Biochemist: The target is the ATP-dependent Clp protease adapter protein ClpS from Rhodobacterales: MQTTQTNLMTSRLTIRAQNDGSDSDIGDQNGDTALATKPKSKTARPPMYKVMLLNDDYTPMEFVVHVLERFFGIGHSGAIELMLTVHKKGLAVVGVFSHEIAETKVMQVMECARQHEHPLQCTMEKE

The starting nanobody, numbered sequentially along its chain, is: EVQLVESGGGLVQAGGSLRLSCVASGIIISDNFMAWYRQPPGNERDWVATIYRDDTIYADSVKGRFTVSRDNAKNTLYLQMNSLEPEDTATYYCWDADNEIWGQGTLVTVSS

The predicted pose of the binder on its target:
């Protein structure tokens, strides 16, 4: 379940996305009406973005775990391990998403942190 | 030398209690990110609890039964284990994330 993927309707229009042999794009060879807007001439996938949490000394550990569970759907033990990684390494990648979804995740985390007056920082970077 | 030395393990009946100690030397642990891990016989090391400053968090399997605390005057981390179950049988390790060092471990055996 991907509650943060709000553009599902447009992705099913599926910009046909290139056919040359990519896996899933293939299912509709005859429906590829060749509308000129379809850039499916390659097997390229859309660019993906890493979403990362950054360490700080003040955000409660339970809040970090909660954020990972709530916004990234990570199970409790995985969320603990990621929280520990953030502390040890200064940051951790917590998910990889398309550009729009990554932006939404960053915004959700930052707004949640601000509302609870925590300095937790979340950012994204092209993979 | 920088060391963490665990003690307090032993044999206890199910339902009993133990308190483990982890004494640090060569470093001050008062604000360090510290954790307890355990390794059941024949299994991987599992996370138990973490403390950072005054903040603590616990694995679901021990929540409500185990308490981590720290005595800064003694440079010592504690794990109070209550309502012990046979599944808690393991070697328990103290870990300091800031210095990336492990203790040698102390064995806890819970008999039914």

Structural biologist: All structures and binding outcomes here are computed, not measured.

Biochemist: What does D55E in CDR2 do?

Structural biologist: It is predicted to be deleterious. The binder's Asp55 rests against target Pro60 and Met61, hydrogen-bonding to the Met61 backbone. With the longer glutamate, no reliable binding mode emerges, so the cause is unclear.

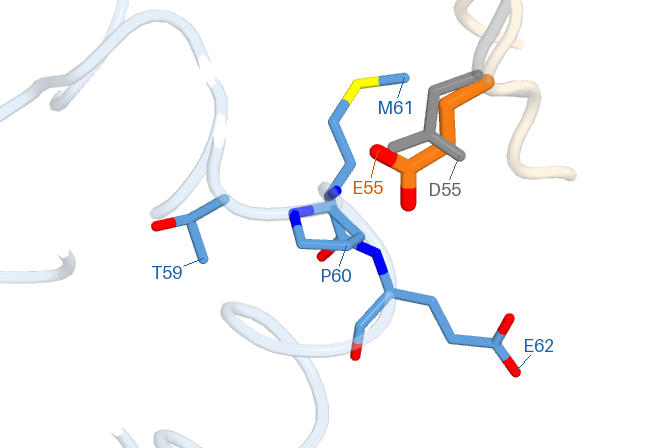
D55E overlaid near target Pro60 and Met61, with the old side chain gray, the new one orange and target residues blue. Only one of the repeated predictions is pictured each time, with dashes for its possible hydrogen bonds; the text counts only contacts that most of the models share.

Biochemist: And F33L, in CDR1?

Structural biologist: Predicted affinity increases greatly. Phe33 touches target Met61, Met83, Leu84 and His87, while leucine keeps only Leu84 and His87. A smaller, flexible hydrophobic side chain may fit this helical surface better than a rigid ring. This becomes the parent sequence.

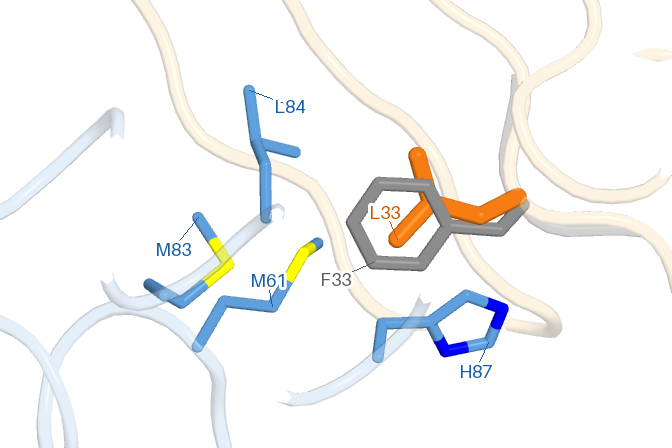
F33L with target Met61, Met83, Leu84 and His87.

Biochemist: What about A97V with E100T, in CDR3?

Structural biologist: The pair is predicted to be beneficial, and both are kept. Ala97 only grazes target Lys88, whereas valine reaches Leu84, plausibly burying more nonpolar surface. Thr100 replaces glutamate's salt bridge to Lys88 with a hydrogen bond. Neither mutation can be credited alone.

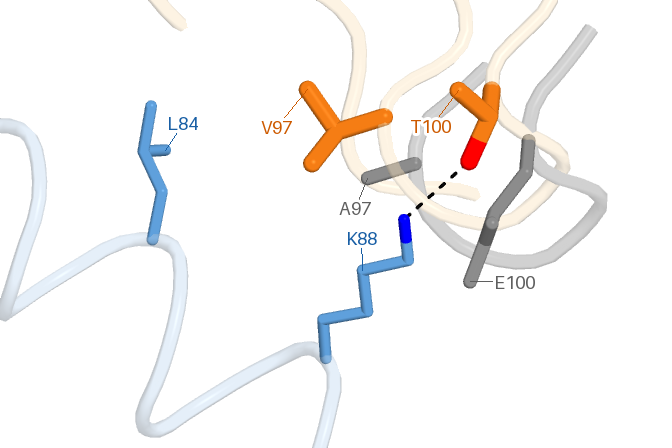
A97V and E100T with target Leu84 and Lys88.

Biochemist: How do R53Y and I57T fare in CDR2?

Structural biologist: Predicted affinity decreases sharply, with no dependable pose. In the parent sequence, Arg53 forms a salt bridge with target Asp57, and the binder's Ile57 lies against Met61, Glu62 and Val65. Losing either the positive charge or the hydrophobic bulk could be responsible.

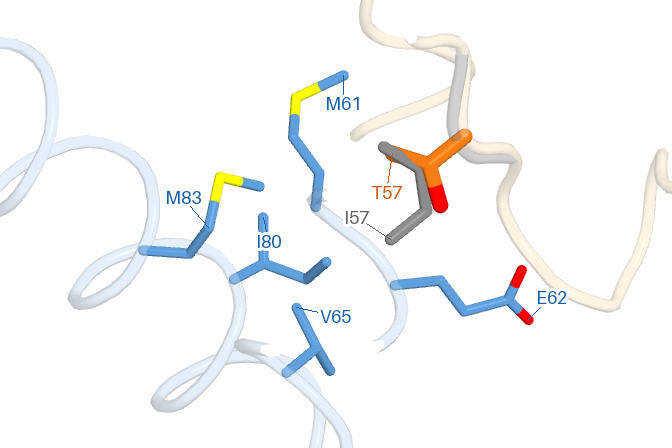
I57T overlaid near target Met61, Glu62 and Val65.

Biochemist: Suppose we combine L33V, T50S, W95Y and T100S?

Structural biologist: That is predicted to be strongly deleterious, and the nanobody docks differently. Val33 keeps target Leu84 but loses His87, Ser50 leaves Met61, Tyr95 meets Glu81, and Ser100 lacks the Lys88 hydrogen bond. All four side chains shrink, perhaps leaving too little to hold the original arrangement.

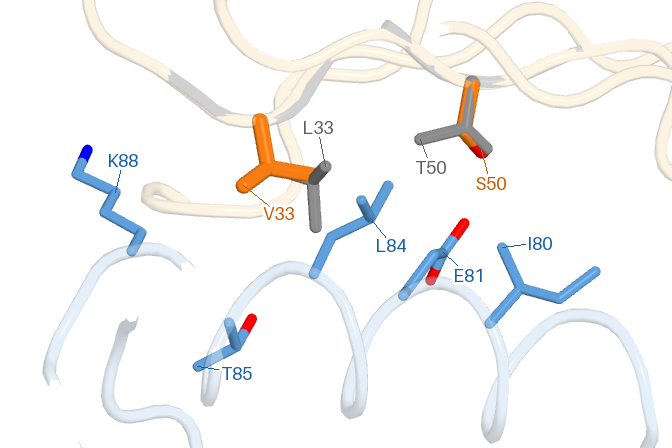
L33V and T50S overlaid near target Ile80, Glu81 and Leu84.

Biochemist: What happens with I57V alone?

Structural biologist: There is a large decrease in predicted affinity. Valine retains target Met61 and Glu62 but not Val65. The binder's Tyr52 and Arg53 also stop nestling against target Asp57, and Asp98 loses its His87 hydrogen bond. Removing one methyl group seems to loosen the wider interface.

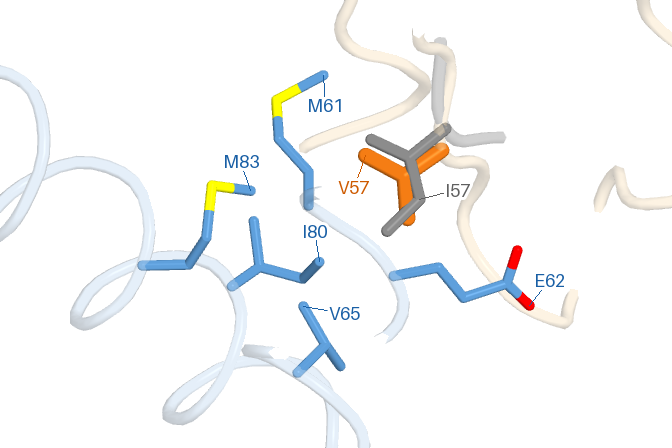
I57V with target Met61, Glu62 and Val65.

Biochemist: And D55E on the current parent sequence?

Structural biologist: Here it is predicted to be neutral, and is not kept. Glutamate preserves aspartate's contacts and adds a hydrogen bond to the target's Glu62 backbone. However, it nears Glu62's negative charge, and binder Lys63 loses its salt bridge there, so the effects may cancel. Compared with the first step, background evidently matters.

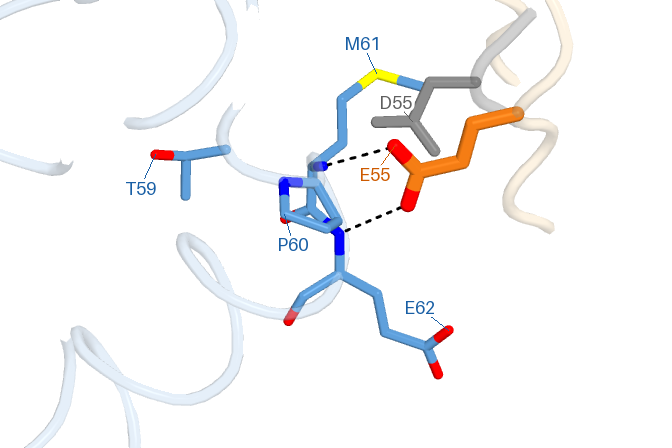
D55E with target Pro60, Met61 and Glu62.

Biochemist: What if D55E comes with Y52F, I57L and T100D?

Structural biologist: Predicted affinity increases, and all four enter the parent sequence. Phe52 gives up the hydrogen bond to target Asp57 but still touches Asp57, Met61 and His87. Glu55 bonds to the Met61 and Glu62 backbone, Leu57 covers those same residues, and Asp100 restores a salt bridge with Lys88. Elsewhere, binder Leu33 gains Met61, and framework Tyr37 gains Glu81 and Leu84. No single mutation can claim the improvement.

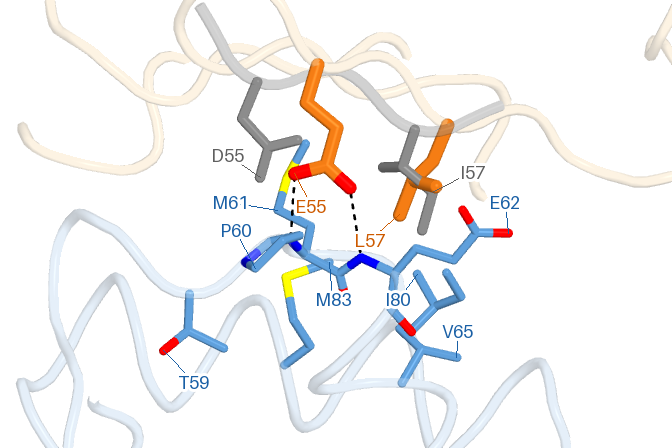
I57L and D55E with target Pro60, Met61, Glu62 and Val65.

Biochemist: What does L57H do?

Structural biologist: It is predicted to be highly deleterious. Leucine's contacts with target Met61 and Glu62 give way to no convincing complex. A flat, polar ring probably suits this largely nonpolar spot poorly.

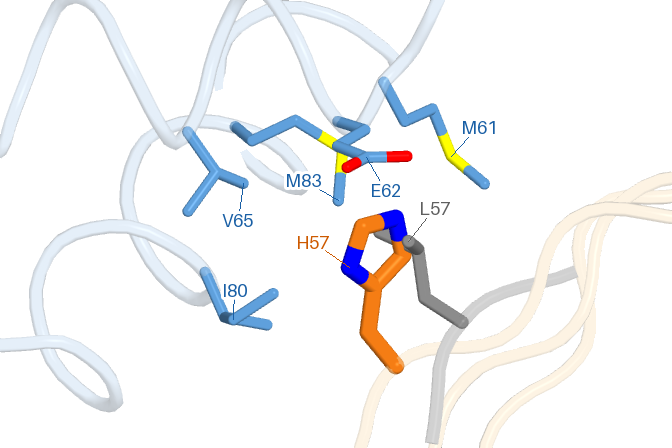
L57H with target Met61, Glu62, Val65 and Ile80.

Biochemist: And L57P?

Structural biologist: Predicted affinity decreases steeply. Proline touches target Met61 and Ile80 rather than Glu62, the pose shifts, and binder Arg53 loses its salt bridge to target Asp57. Proline is short and constrains the backbone, either of which could displace CDR2.

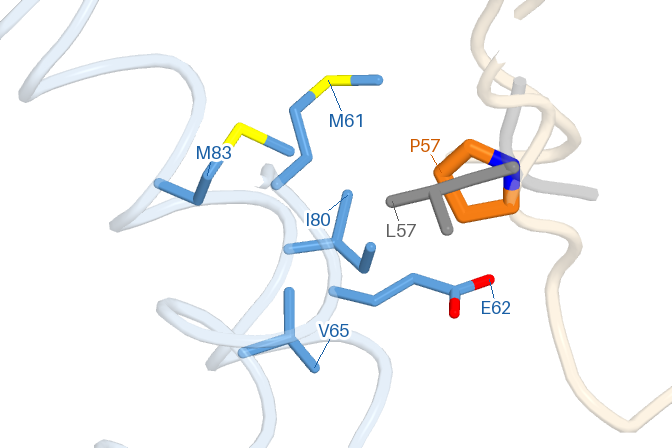
L57P with target Met61, Glu62 and Ile80.

Biochemist: How about L33N, E55D, V97T and D98N together?

Structural biologist: The set is predicted to be severely deleterious. The nanobody moves to another surface: Asn33 bonds to the backbone of target Phe72 and Val94, Thr97 meets Gly73, Asn98 meets Phe97 and Ile101, and Asp55 has no stable partner. Making positions 33 and 97 polar may undermine the hydrophobic fit around His87.

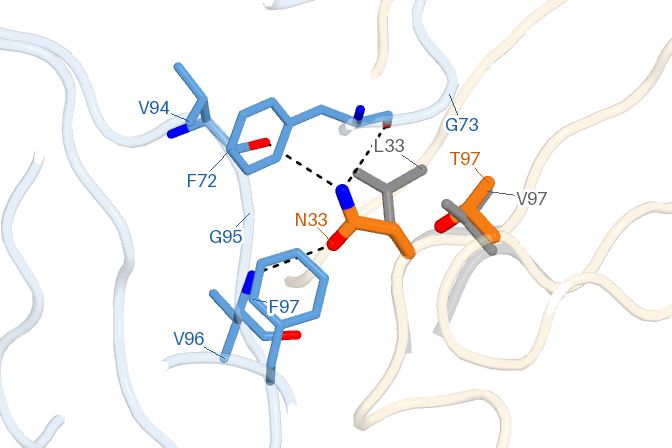
L33N and V97T overlaid near target Phe72, Gly73, Val94 and Phe97.

Biochemist: What comes of L33F with D100T?

Structural biologist: A large decrease in predicted affinity. Phe33 adds target Met83, but binder Tyr37, Trp95 and Val97 lose contact with Glu81, Leu84 and His87, respectively. Thr100 touches Lys88 without a salt bridge. The ring may hold its neighbors off the target, consistent with the second step, though the lost charge could contribute.

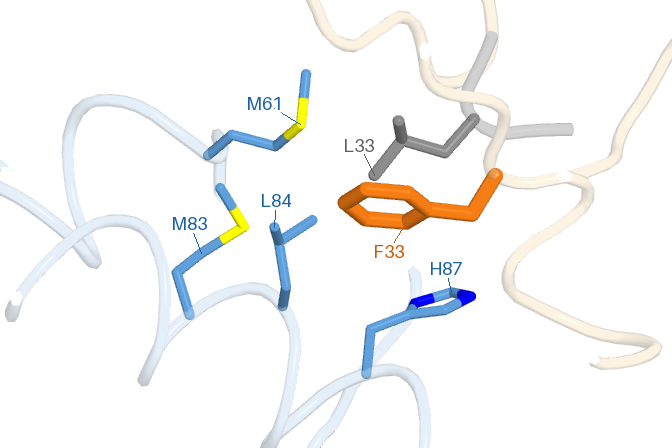
L33F with target Met61, Met83, Leu84 and His87.

Biochemist: And L33M, I51M, D98Y and D100Q?

Structural biologist: They are predicted to be strongly deleterious, yielding no trustworthy pose. They replace Leu33's branched shape, Asp98's hydrogen bond to target His87 and Asp100's charge beside Lys88, while Ile51 only brushes Met61. The blame cannot be divided.

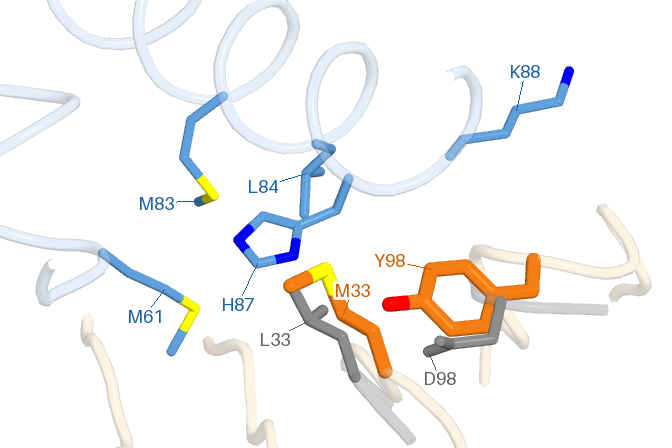
L33M and D98Y with target Met61, Leu84, His87 and Lys88.

Biochemist: What about reverting with F52Y and E55D?

Structural biologist: Predicted affinity decreases. Tyr52 regains its hydrogen bond to target Asp57, but binder Arg53 loses one to that residue's backbone. Asp55 keeps Met61 while losing Pro60 and the Glu62 backbone. At least one of Phe52 and Glu55 therefore seems useful in this background.

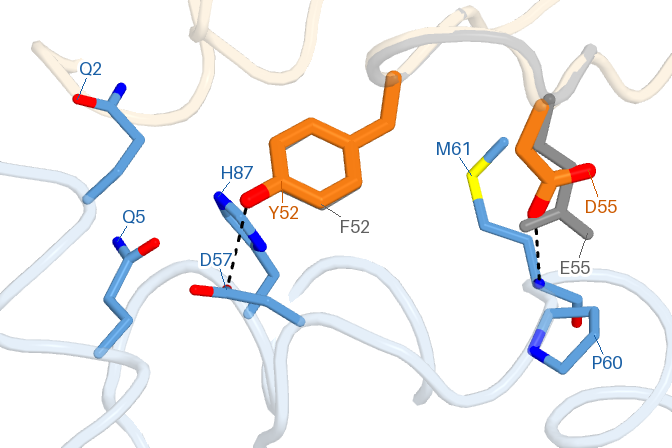
F52Y and E55D overlaid near target Asp57, Pro60, Met61 and His87.

Biochemist: How does D100P fare?

Structural biologist: It is predicted to be deleterious. Proline still touches target Lys88 but cannot form a salt bridge. Binder Asp98 loses its His87 hydrogen bond, and Tyr37 leaves Glu81 and Leu84, so a stiffened CDR3 may matter alongside the missing charge.

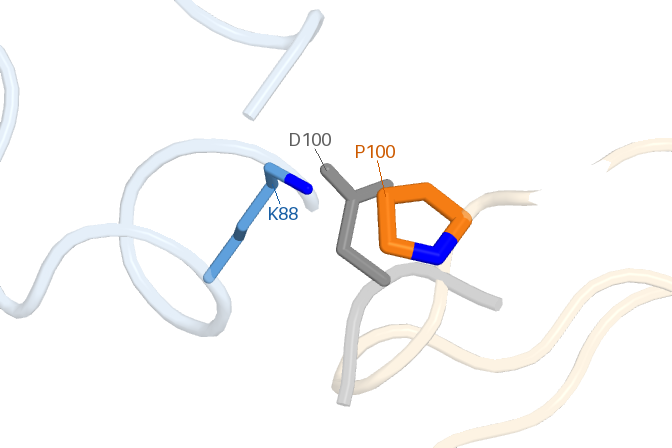
D100P with target Lys88.

Biochemist: What do F52Y, E55Y, D98V and D100S do?

Structural biologist: Predicted affinity decreases drastically, and no placement is credible. The binder sheds the acidic groups that engage target His87, Lys88 and the Met61 and Glu62 backbone. That is a plausible cause, though these mutations are not separated.

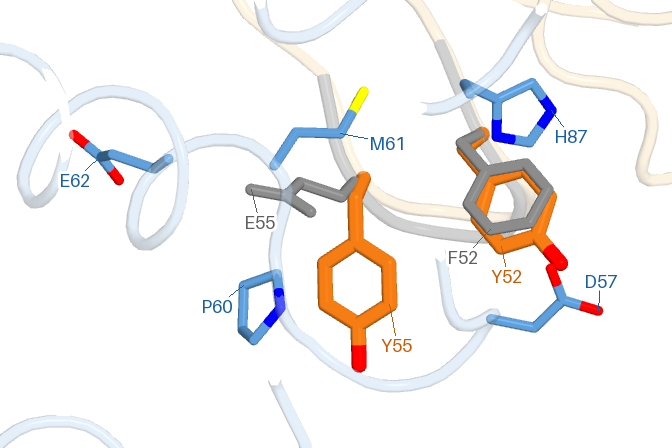
E55Y and F52Y overlaid near target Asp57, Met61, Glu62 and His87.

Biochemist: And F52R, R53Y, E55Y and L57I?

Structural biologist: This combination is predicted to be very deleterious, again without a settled pose. Arg52 puts a charge where phenylalanine meets target Met61 and His87, while the tyrosines remove Arg53's salt bridge and Glu55's carboxylate. Ile57 is tolerated in earlier steps, making it the least likely culprit.

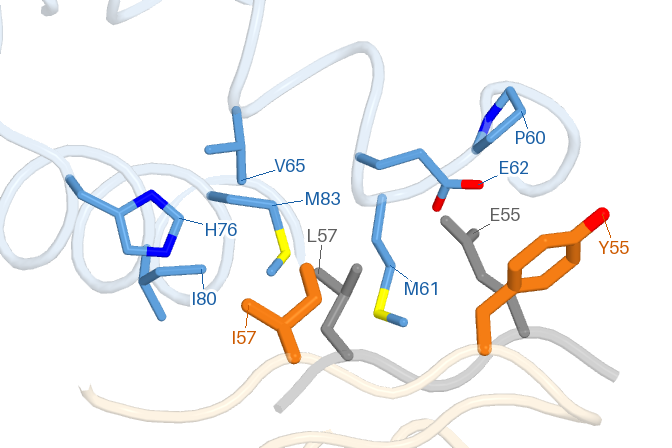
L57I and E55Y with target Pro60, Met61, Glu62 and Val65.

Biochemist: Which design comes out best overall?

Structural biologist: The one from the eighth step, carrying F33L, Y52F, D55E, I57L, A97V and E100D. Its predicted affinity is far above the start's, and its interface is modelled with confidence: EVQLVESGGGLVQAGGSLRLSCVASGIIISDNLMAWYRQPPGNERDWVATIFRDETLYADSVKGRFTVSRDNAKNTLYLQMNSLEPEDTATYYCWDVDNDIWGQGTLVTVSS

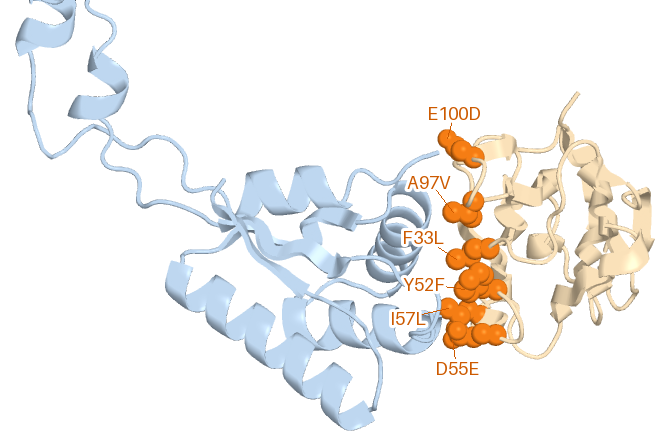
The final complex, with the target pale blue, the binder pale orange and side chains differing from the start as orange spheres.

Biochemist: So what does ClpS want from a binder?

Structural biologist: The predictions favor a well-fitted hydrophobic core over target Met61, Leu84 and His87. That means leucine at binder position 33, leucine or isoleucine at 57, an aromatic ring at 52 and valine at 97, with Tyr37, Trp47, Thr50 and Trp95 alongside.

Around that core, they favor complementary polar groups: Arg53 for target Asp57, Glu55 for the Met61 and Glu62 backbone, Asp98 for His87 and Asp100 for Lys88. Many of these preferences rest on grouped mutations and are less certain.

They disfavor phenylalanine at 33, valine, histidine or proline at 57, proline at 100, and stripping several peripheral charges at once. Fit appears to matter more than how many target residues a side chain touches.